The target is a CadC family transcriptional regulator from Enterobacterales.

Target sequence: MTQNPRKLDHHLYGYCIGDNLEFRISPALLVNTLTGISIRLRPTMARLLSYILNHSDERMIEDEKIMRDVFENYGLKCNKQRLWQAINSLKKTLAKCGFSRFIIYRVNNNGFLISNVRIGMLLCYALNSSHLEMFETAKPEKHDQQI

Starting minibinder: MDKFIKEVAEIAKEIIKDFTGDEVKEAEATEQSAFKNEDDDEIEIKFSVKTDDGRIFLMLVKKKGGNIFFRLVYWKN

In silico complex, binder last:
């Protein structure tokens, strides 16, 4: 028959930004886990934050790629000045959530670098318990041990 | 319980191996708890999963109802 379908679907549901800041993707919510302050992000700001966090391990996040993938592909016009304004607005939003550390650096007038911060991906895998091999229906006498 | 923990530990190791590309050395349950509710008992298990290159991943596994959730933080740097 078919192989065991244990290839688990995973989803990225957010990011850790340093020790005390968490960004949830859907609904878009920025949370300071130390203070409890939370801020909902409008869609474009949420896309911008998601994009730069997803690319936070790159040497340079190119302006043109941000403008295309965060703005233009969603019907929004963008140029370098508007991108810079959006980045500054993001910094202010992070600060409102209690995160004022300088982490978004300009690089070669062509991009940005994320540094001075640990960025973590929040990952979840879900599995229906009927898919566990221990609970598989293949072994009639293996139903055991309520220890 | 012990068999459940062993099976989810093997799944936890598979998740870490698949995600990181590294062979997994061990997975050890470090904390466990059980709760009762109307539908099913809830079980939470914290695992420490160690890869051959020495990295340690903390994974929270929760069984609630007919579903099992594996949550982890993957640090990019």

Every structure here is a computer model, and every effect on binding is predicted from those models rather than measured.

Q: Would E44Y with K76L help or hurt the binder's interaction with the target?

A: Hurt, by prediction, so the starting design remains the incumbent. In the binder's terminal loop, K76 forms a salt bridge with target D57 and a hydrogen bond to the backbone of N54. Leucine gives these up, keeps the backbone bond to target I119, and lies against Y15, I119 and M121. Position 44, in strand 2, has no lasting contact either way. The binder also shifts, and neither substitution can be blamed separately.

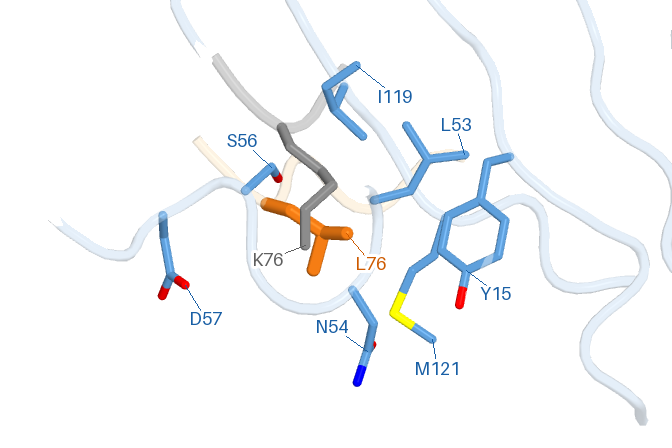
K76L near target Y15, D57, I119 and M121, with the old side chain gray, the new one orange and target residues blue. Throughout, dashed lines are the polar contacts of just the one model drawn; the text goes by what most predictions agree on, which may be fewer bonds.

Q: Give me a call on L72M: keep, cut, or indifferent?

A: Indifferent; predicted binding is flat, and the incumbent stays. Methionine in binder strand 4 preserves the backbone hydrogen bond and packing with target L123, though it loses Y125. Another flexible, nonpolar side chain seems an adequate stand-in here.

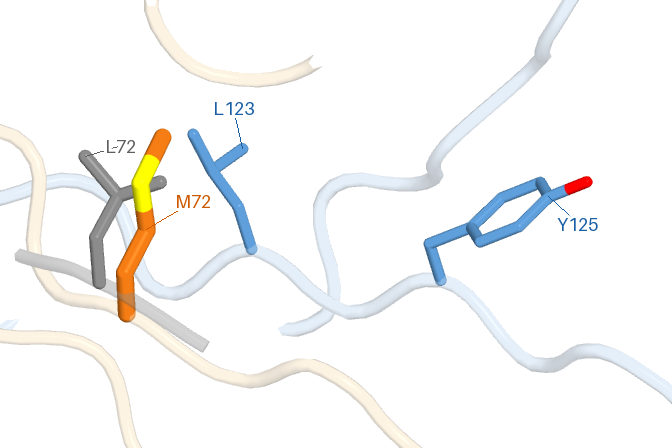
L72M beside target L123 and Y125.

Q: In which direction does K3S with K76W push binding?

A: Sharply downward in the prediction, and the pair is dropped. Binder K3, in helix 1, has no regular partner, while K76 reaches target N54, D57, I119 and M121. The variant cannot be placed reliably on the target, so there are no new contacts to explain the result.

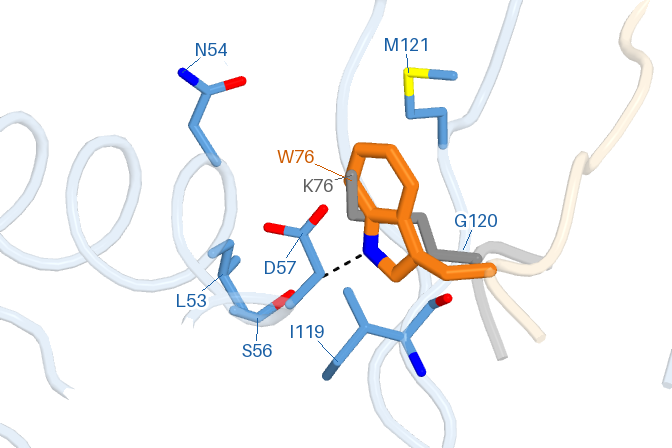
K76W with target N54, D57, I119 and M121.

Q: Should I worry about what E44Y alone does to binding?

A: Yes, binding is predicted to worsen greatly, so glutamate stays. Tyrosine gains a hydrogen bond to target R24, but the binder moves, and its I11 and I68 lose target L132 and S129, respectively. The new bond apparently cannot pay for the rearrangement. This also makes E44Y a plausible culprit in its earlier pairing with K76L.

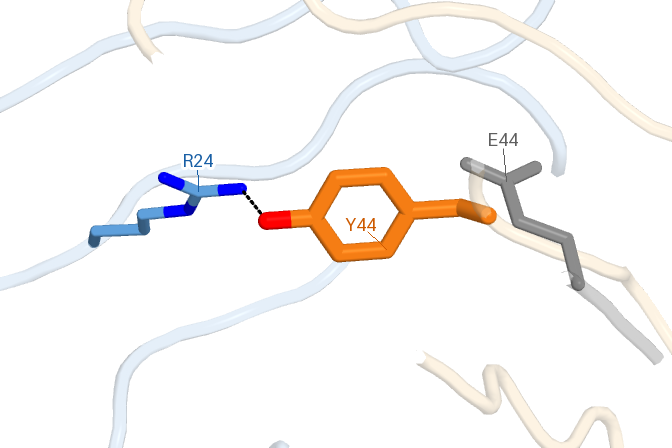
E44Y near target R24, with the old binder overlaid on the new pose.

Q: Would F19A help or hurt?

A: Help, according to the model, and this variant becomes the incumbent. The phenylalanine in binder helix 1 rests on target L123, whereas alanine only grazes Y125. Elsewhere, binder E7 gains a salt bridge to target R6, and binder I11 leaves L132. Removing the ring may let the helix settle more comfortably, though the contacts do not establish that.

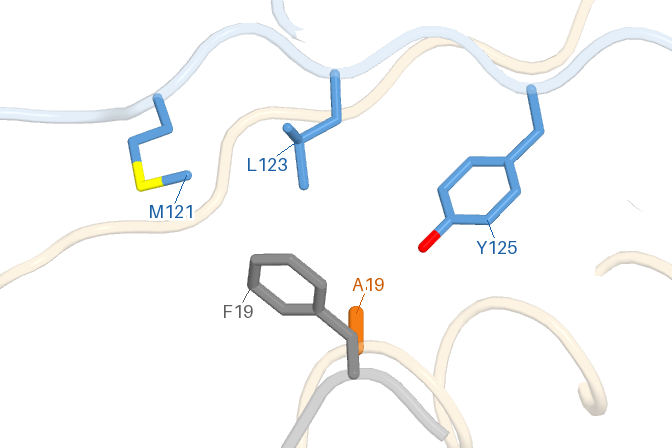
F19A beside target M121, L123 and Y125.

Q: What is the call on R71I with K76L: keep, cut, or indifferent?

A: Keep; predicted binding improves, and both enter the incumbent. In strand 4, isoleucine retains arginine's contacts with target Y13 and C124 and adds L122. Binder L76 again trades the D57 salt bridge for a place against target Y15. The binder shifts, bringing its V8 and I11 onto target F135. Both new side chains plausibly suit their largely nonpolar surroundings, but the credit cannot be divided.

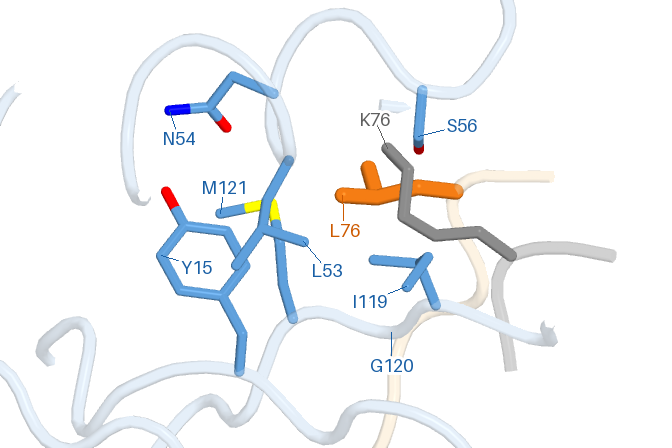
K76L among target Y15, N54, I119 and M121.

Q: Which way does A19S with E42R move binding?

A: Downward, as modelled, so neither is kept. Binder A19 now sits against target Y125, which serine only brushes. In strand 2, binder E42 forms a salt bridge with target R24, and arginine loses it as the binder repositions. Replacing a complementary charge with a like one is a reasonable suspect, although serine may contribute.

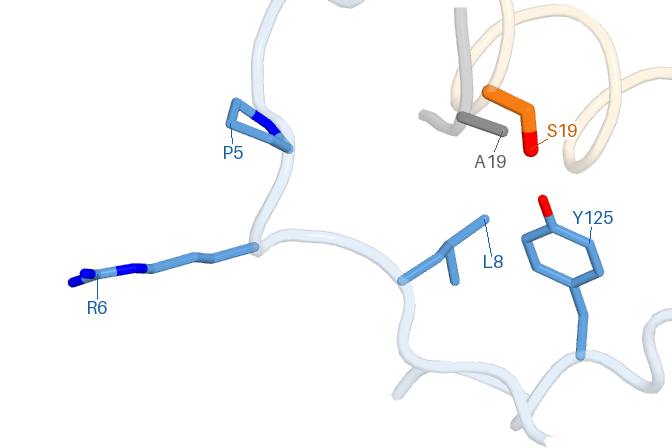
A19S near target P5, R6, L8 and Y125.

Q: Is E42D with L76R any cause for concern?

A: Yes, predicted binding falls steeply, and the incumbent stands. Aspartate keeps the negative charge but loses target R24, perhaps because it is shorter. Binder R76 recovers lysine's old links to target D57 and N54 while giving up Y15, and the binder shifts. Restoring that salt bridge is not enough to rescue this pair.

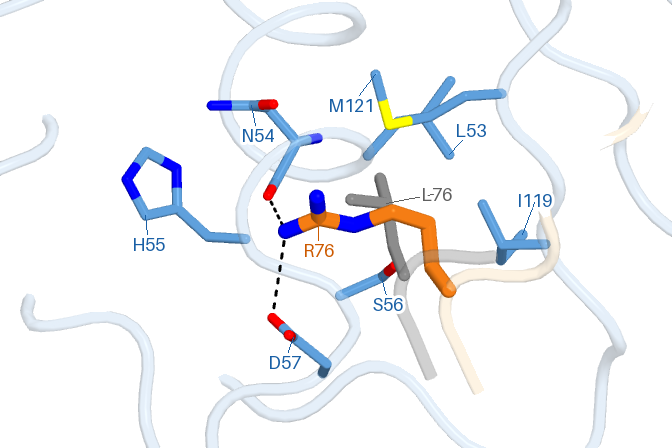
L76R with target N54, D57, I119 and M121.

Q: Would E42K on its own help or hurt?

A: Hurt badly, the model predicts, so E42 stays. Lysine loses the bridge to target R24 and finds no other partner. The binder moves, pulling its F35 off target T33 and G36. As a lone substitution, this is direct evidence that position 42 matters, probably by anchoring strand 2 to the target's arginine.

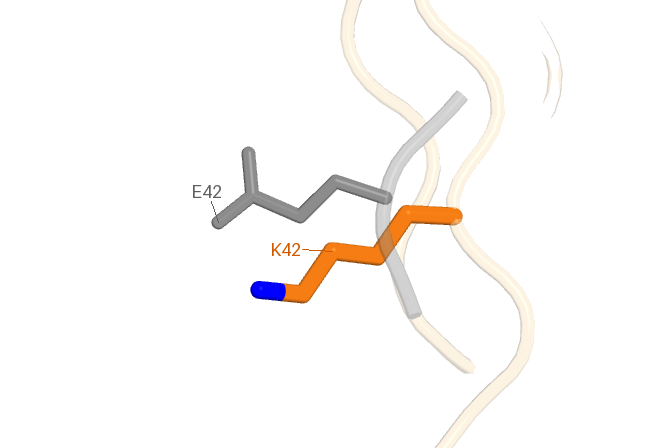
E42K, with the old binder overlaid on the new pose and no target residue close enough to draw.

Q: Keep, cut, or indifferent on E7Q with E10L?

A: Cut; computed binding is far worse. Both lie in binder helix 1. Position 7 moves from target F135 to L132, and position 10 exchanges a faint contact with M134 for packing against T137. In the altered arrangement, binder V8 loses target F135 and binder I11 loses H131. The helix seems to find a poorer seat, though either substitution could be responsible.

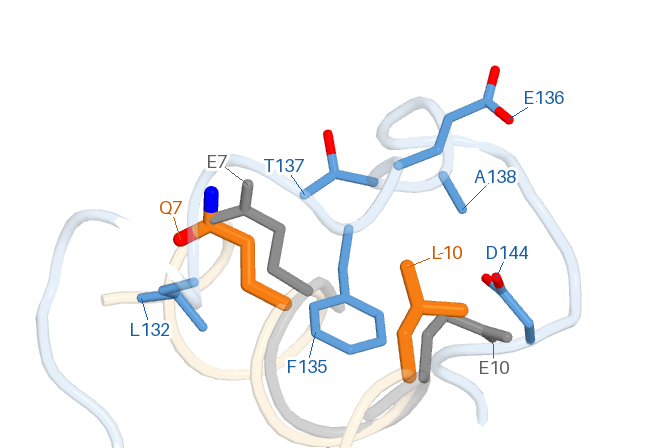
E7Q and E10L near target L132, F135 and T137, with the old binder overlaid on the new pose.

Q: In which direction does I15S with K63W push binding?

A: Downward, by prediction, and both are discarded. Binder I15, in helix 1, nestles against target L8 and Y125, while serine merely skims Y125. Tryptophan in strand 3 makes glancing contacts with target F135, A138 and K139, where lysine had none. The binder shifts, and these light touches probably cannot replace the lost hydrophobic packing.

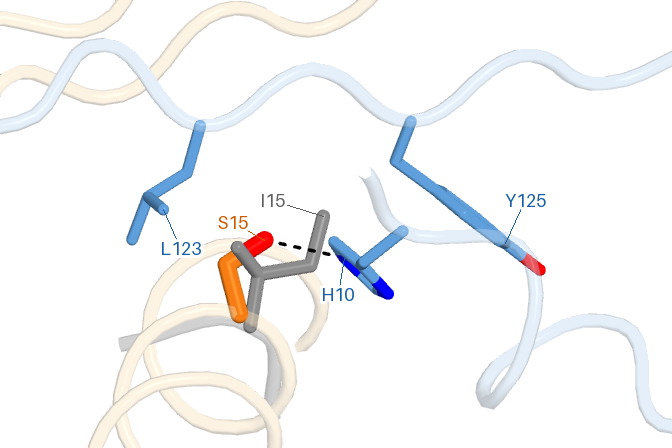
I15S near target H10, L123 and Y125, with the old binder overlaid on the new pose.

Q: Should I worry about E42Q with I43S?

A: Yes, a large loss of binding is predicted, so the incumbent holds. Glutamine has glutamate's length without its charge, and the link to target R24 disappears. Neighboring binder position 43 has no regular target contact before or after, though serine could weaken the binder's own strand. Every replacement so far suggests that position 42 needs both charge and reach.

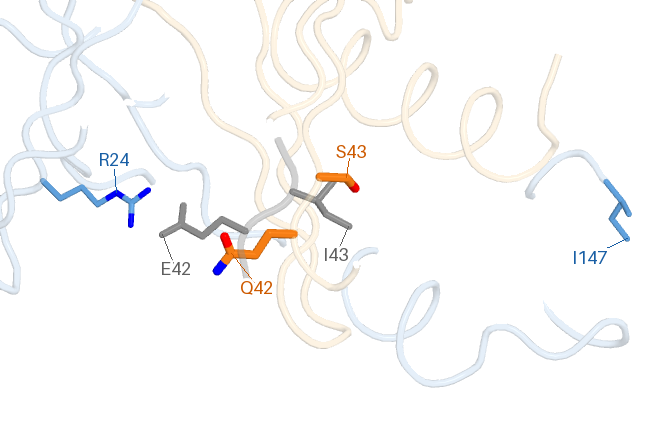
E42Q and I43S with target R24 and I147.

Q: Would D18F with L60A help or hurt?

A: Hurt considerably in the model, and the pair is rejected. Phenylalanine in helix 1 keeps aspartate's contact with target L8 and adds H10 and Y125. Alanine in strand 3 loses leucine's slight contacts with target E22 and L122. These changes do not explain so large a drop; shrinking L60 might undermine the binder's own core.

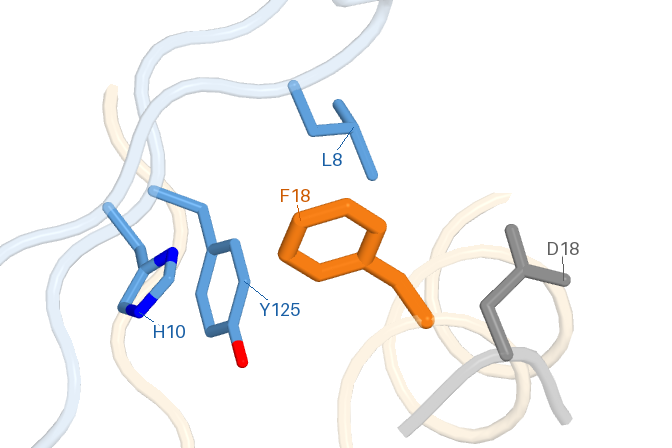
D18F beside target L8, H10 and Y125, with the old binder overlaid on the new pose.

Q: Give me a call on A19D with K36L: keep, cut, or indifferent?

A: Indifferent; predicted binding hardly changes, and neither is adopted. Aspartate swaps alanine's packing against target Y125 for a hydrogen bond to it. Binder position 36, in strand 1, stays at the fringe near target G36. Position 19 thus appears able to accept a small polar residue.

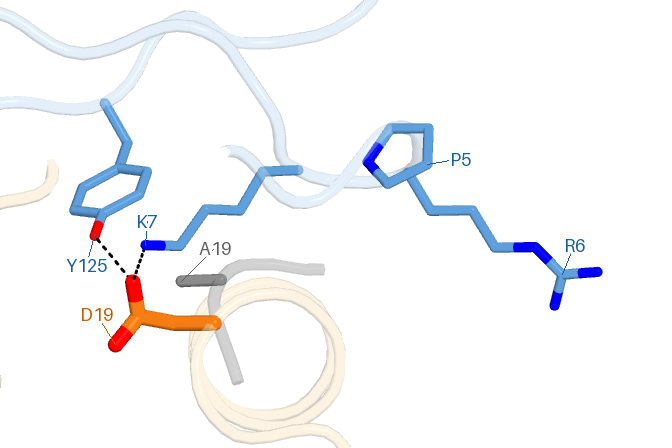
A19D near target R6, K7 and Y125.

Q: Which way does V8S with Y74K move binding?

A: Upward, as computed, making this variant the incumbent. Serine in helix 1 loosens valine's contact with target F135, which binder F4 now meets. Lysine in strand 4 loses tyrosine's hydrogen bonds to target T2 but keeps the backbone bond and packing with M121 and adds L123, plausibly through its long hydrocarbon stem. Binder D18 also gains a hydrogen bond to the backbone of target L8. Neither substitution is tested alone, so the gain belongs to the pair.

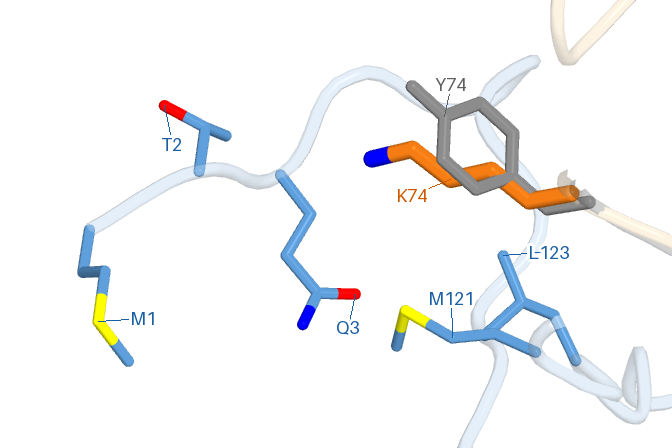
Y74K with target T2, M121 and L123.

Q: Is there reason to worry about K3E with I71F?

A: No, predicted binding is about the same, and the incumbent stays. Glutamate weakens binder position 3's contact with target A138. Phenylalanine keeps target Y13, L122 and C124 and adds L123, while neighboring binder F69 loses C124. Position 71 seems to have room for a ring without a clear benefit.

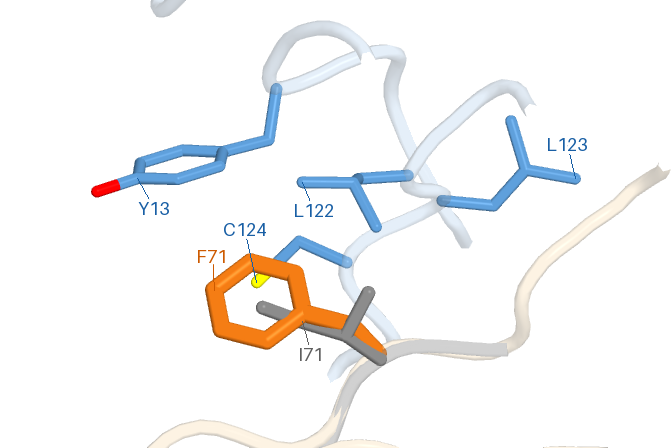
I71F among target Y13, L122, L123 and C124.

Q: Would E14D help or hurt?

A: Neither, really, by prediction, so E14 is retained. Both acids hydrogen-bond from binder helix 1 to target H131. Here the shorter side chain still reaches its partner, unlike aspartate at position 42.

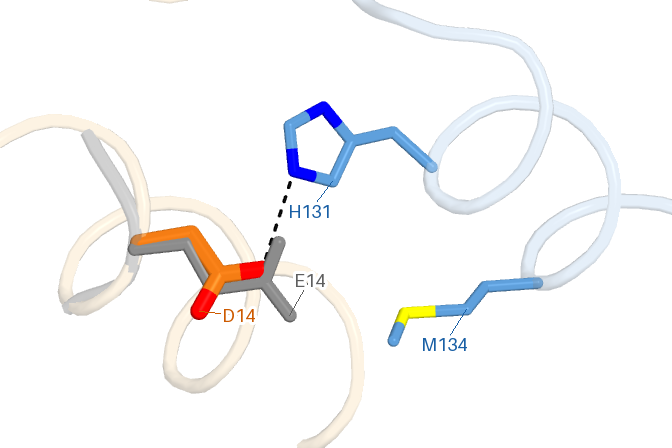
E14D beside target H131 and M134.

Q: Keep, cut, or indifferent on S8Q with F70V?

A: Cut; modelled binding drops sharply. Glutamine loses serine's light touch on target F135. Valine in strand 4 keeps the backbone bond to target Y125 but loses the ring's contacts with L127 and F135, and binder F4 also leaves F135. A broken aromatic cluster is a likely explanation, though the substitutions are not separated.

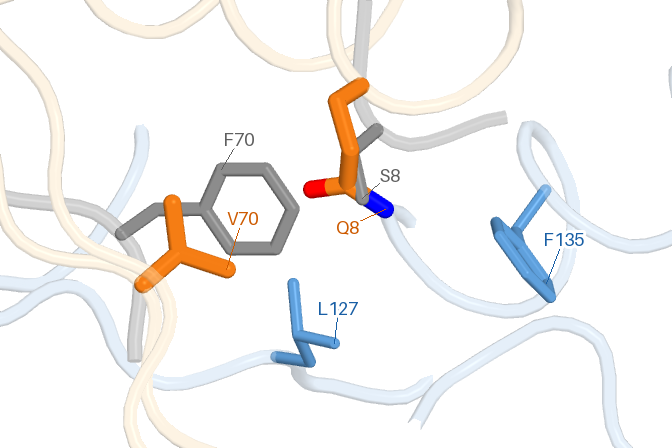
F70V and S8Q near target L127 and F135.

Q: In which direction does I15L with K63P push binding?

A: Far downward in the prediction, leaving the incumbent in place. Leucine contacts target H131 instead of Y125. Position 63 has no target partner either way, but proline lacks a backbone NH and may distort strand 3. Binder D18 loses its bond to target L8, and binder E42 its bridge to R24. Either substitution could drive these wider losses.

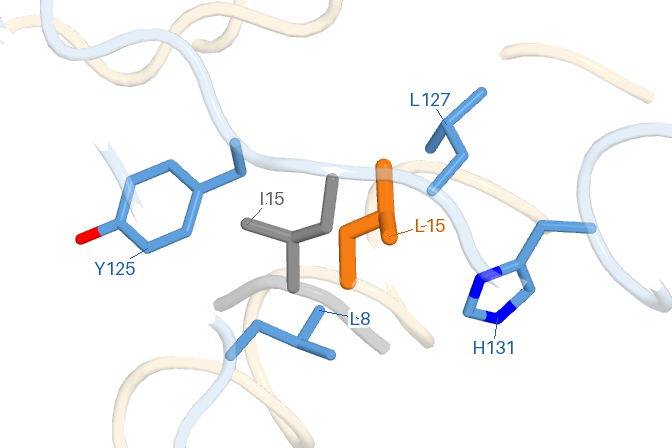
I15L near target L8, Y125, L127 and H131.

The best design overall carries V8S, F19A, R71I, Y74K and K76L. It is predicted to bind far better than the start, with a confidently modelled interface.

Final sequence: MDKFIKESAEIAKEIIKDATGDEVKEAEATEQSAFKNEDDDEIEIKFSVKTDDGRIFLMLVKKKGGNIFFILVKWLN

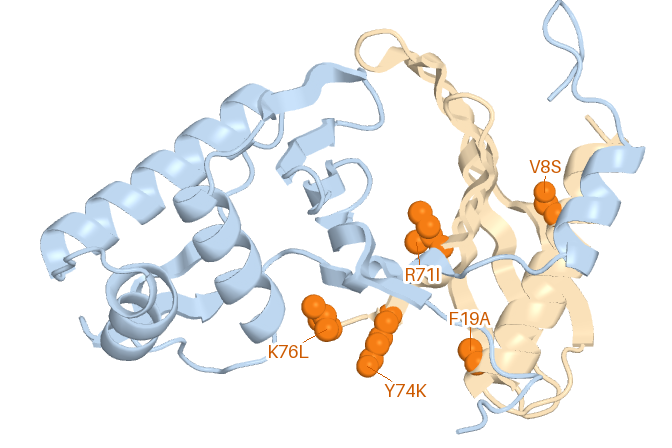
The final complex, with the target pale blue, the binder pale orange and side chains that differ from the start as orange spheres.

The predictions favor a binder that pairs backbone to backbone with the target, joining binder positions 70, 72, 74 and 76 to target Y125, L123, M121 and I119. Along this strand they favor side chains with ample nonpolar surface: an aromatic at 70 against target L127 and F135, isoleucine or phenylalanine at 71 against Y13 and L122, and leucine or methionine at 72. Lysine at 74 and leucine at 76 also fit, each having arrived in a favorable pair.

In the helix, the models favor binder F4 and I11 against target F135, I15 against Y125, either acid at 14 for H131, and a small residue at 19. In strand 2, they favor glutamate at 42 for target R24.

They argue against lysine at 42, tyrosine at 44 and phenylalanine at 19. Paired variants also counsel caution with any other replacement of E42, with changes to I15 or shrinking F70 or L60, and with tryptophan at 76 or proline in strand 3. An added contact is a poor guide when it comes at the expense of how the whole binder sits.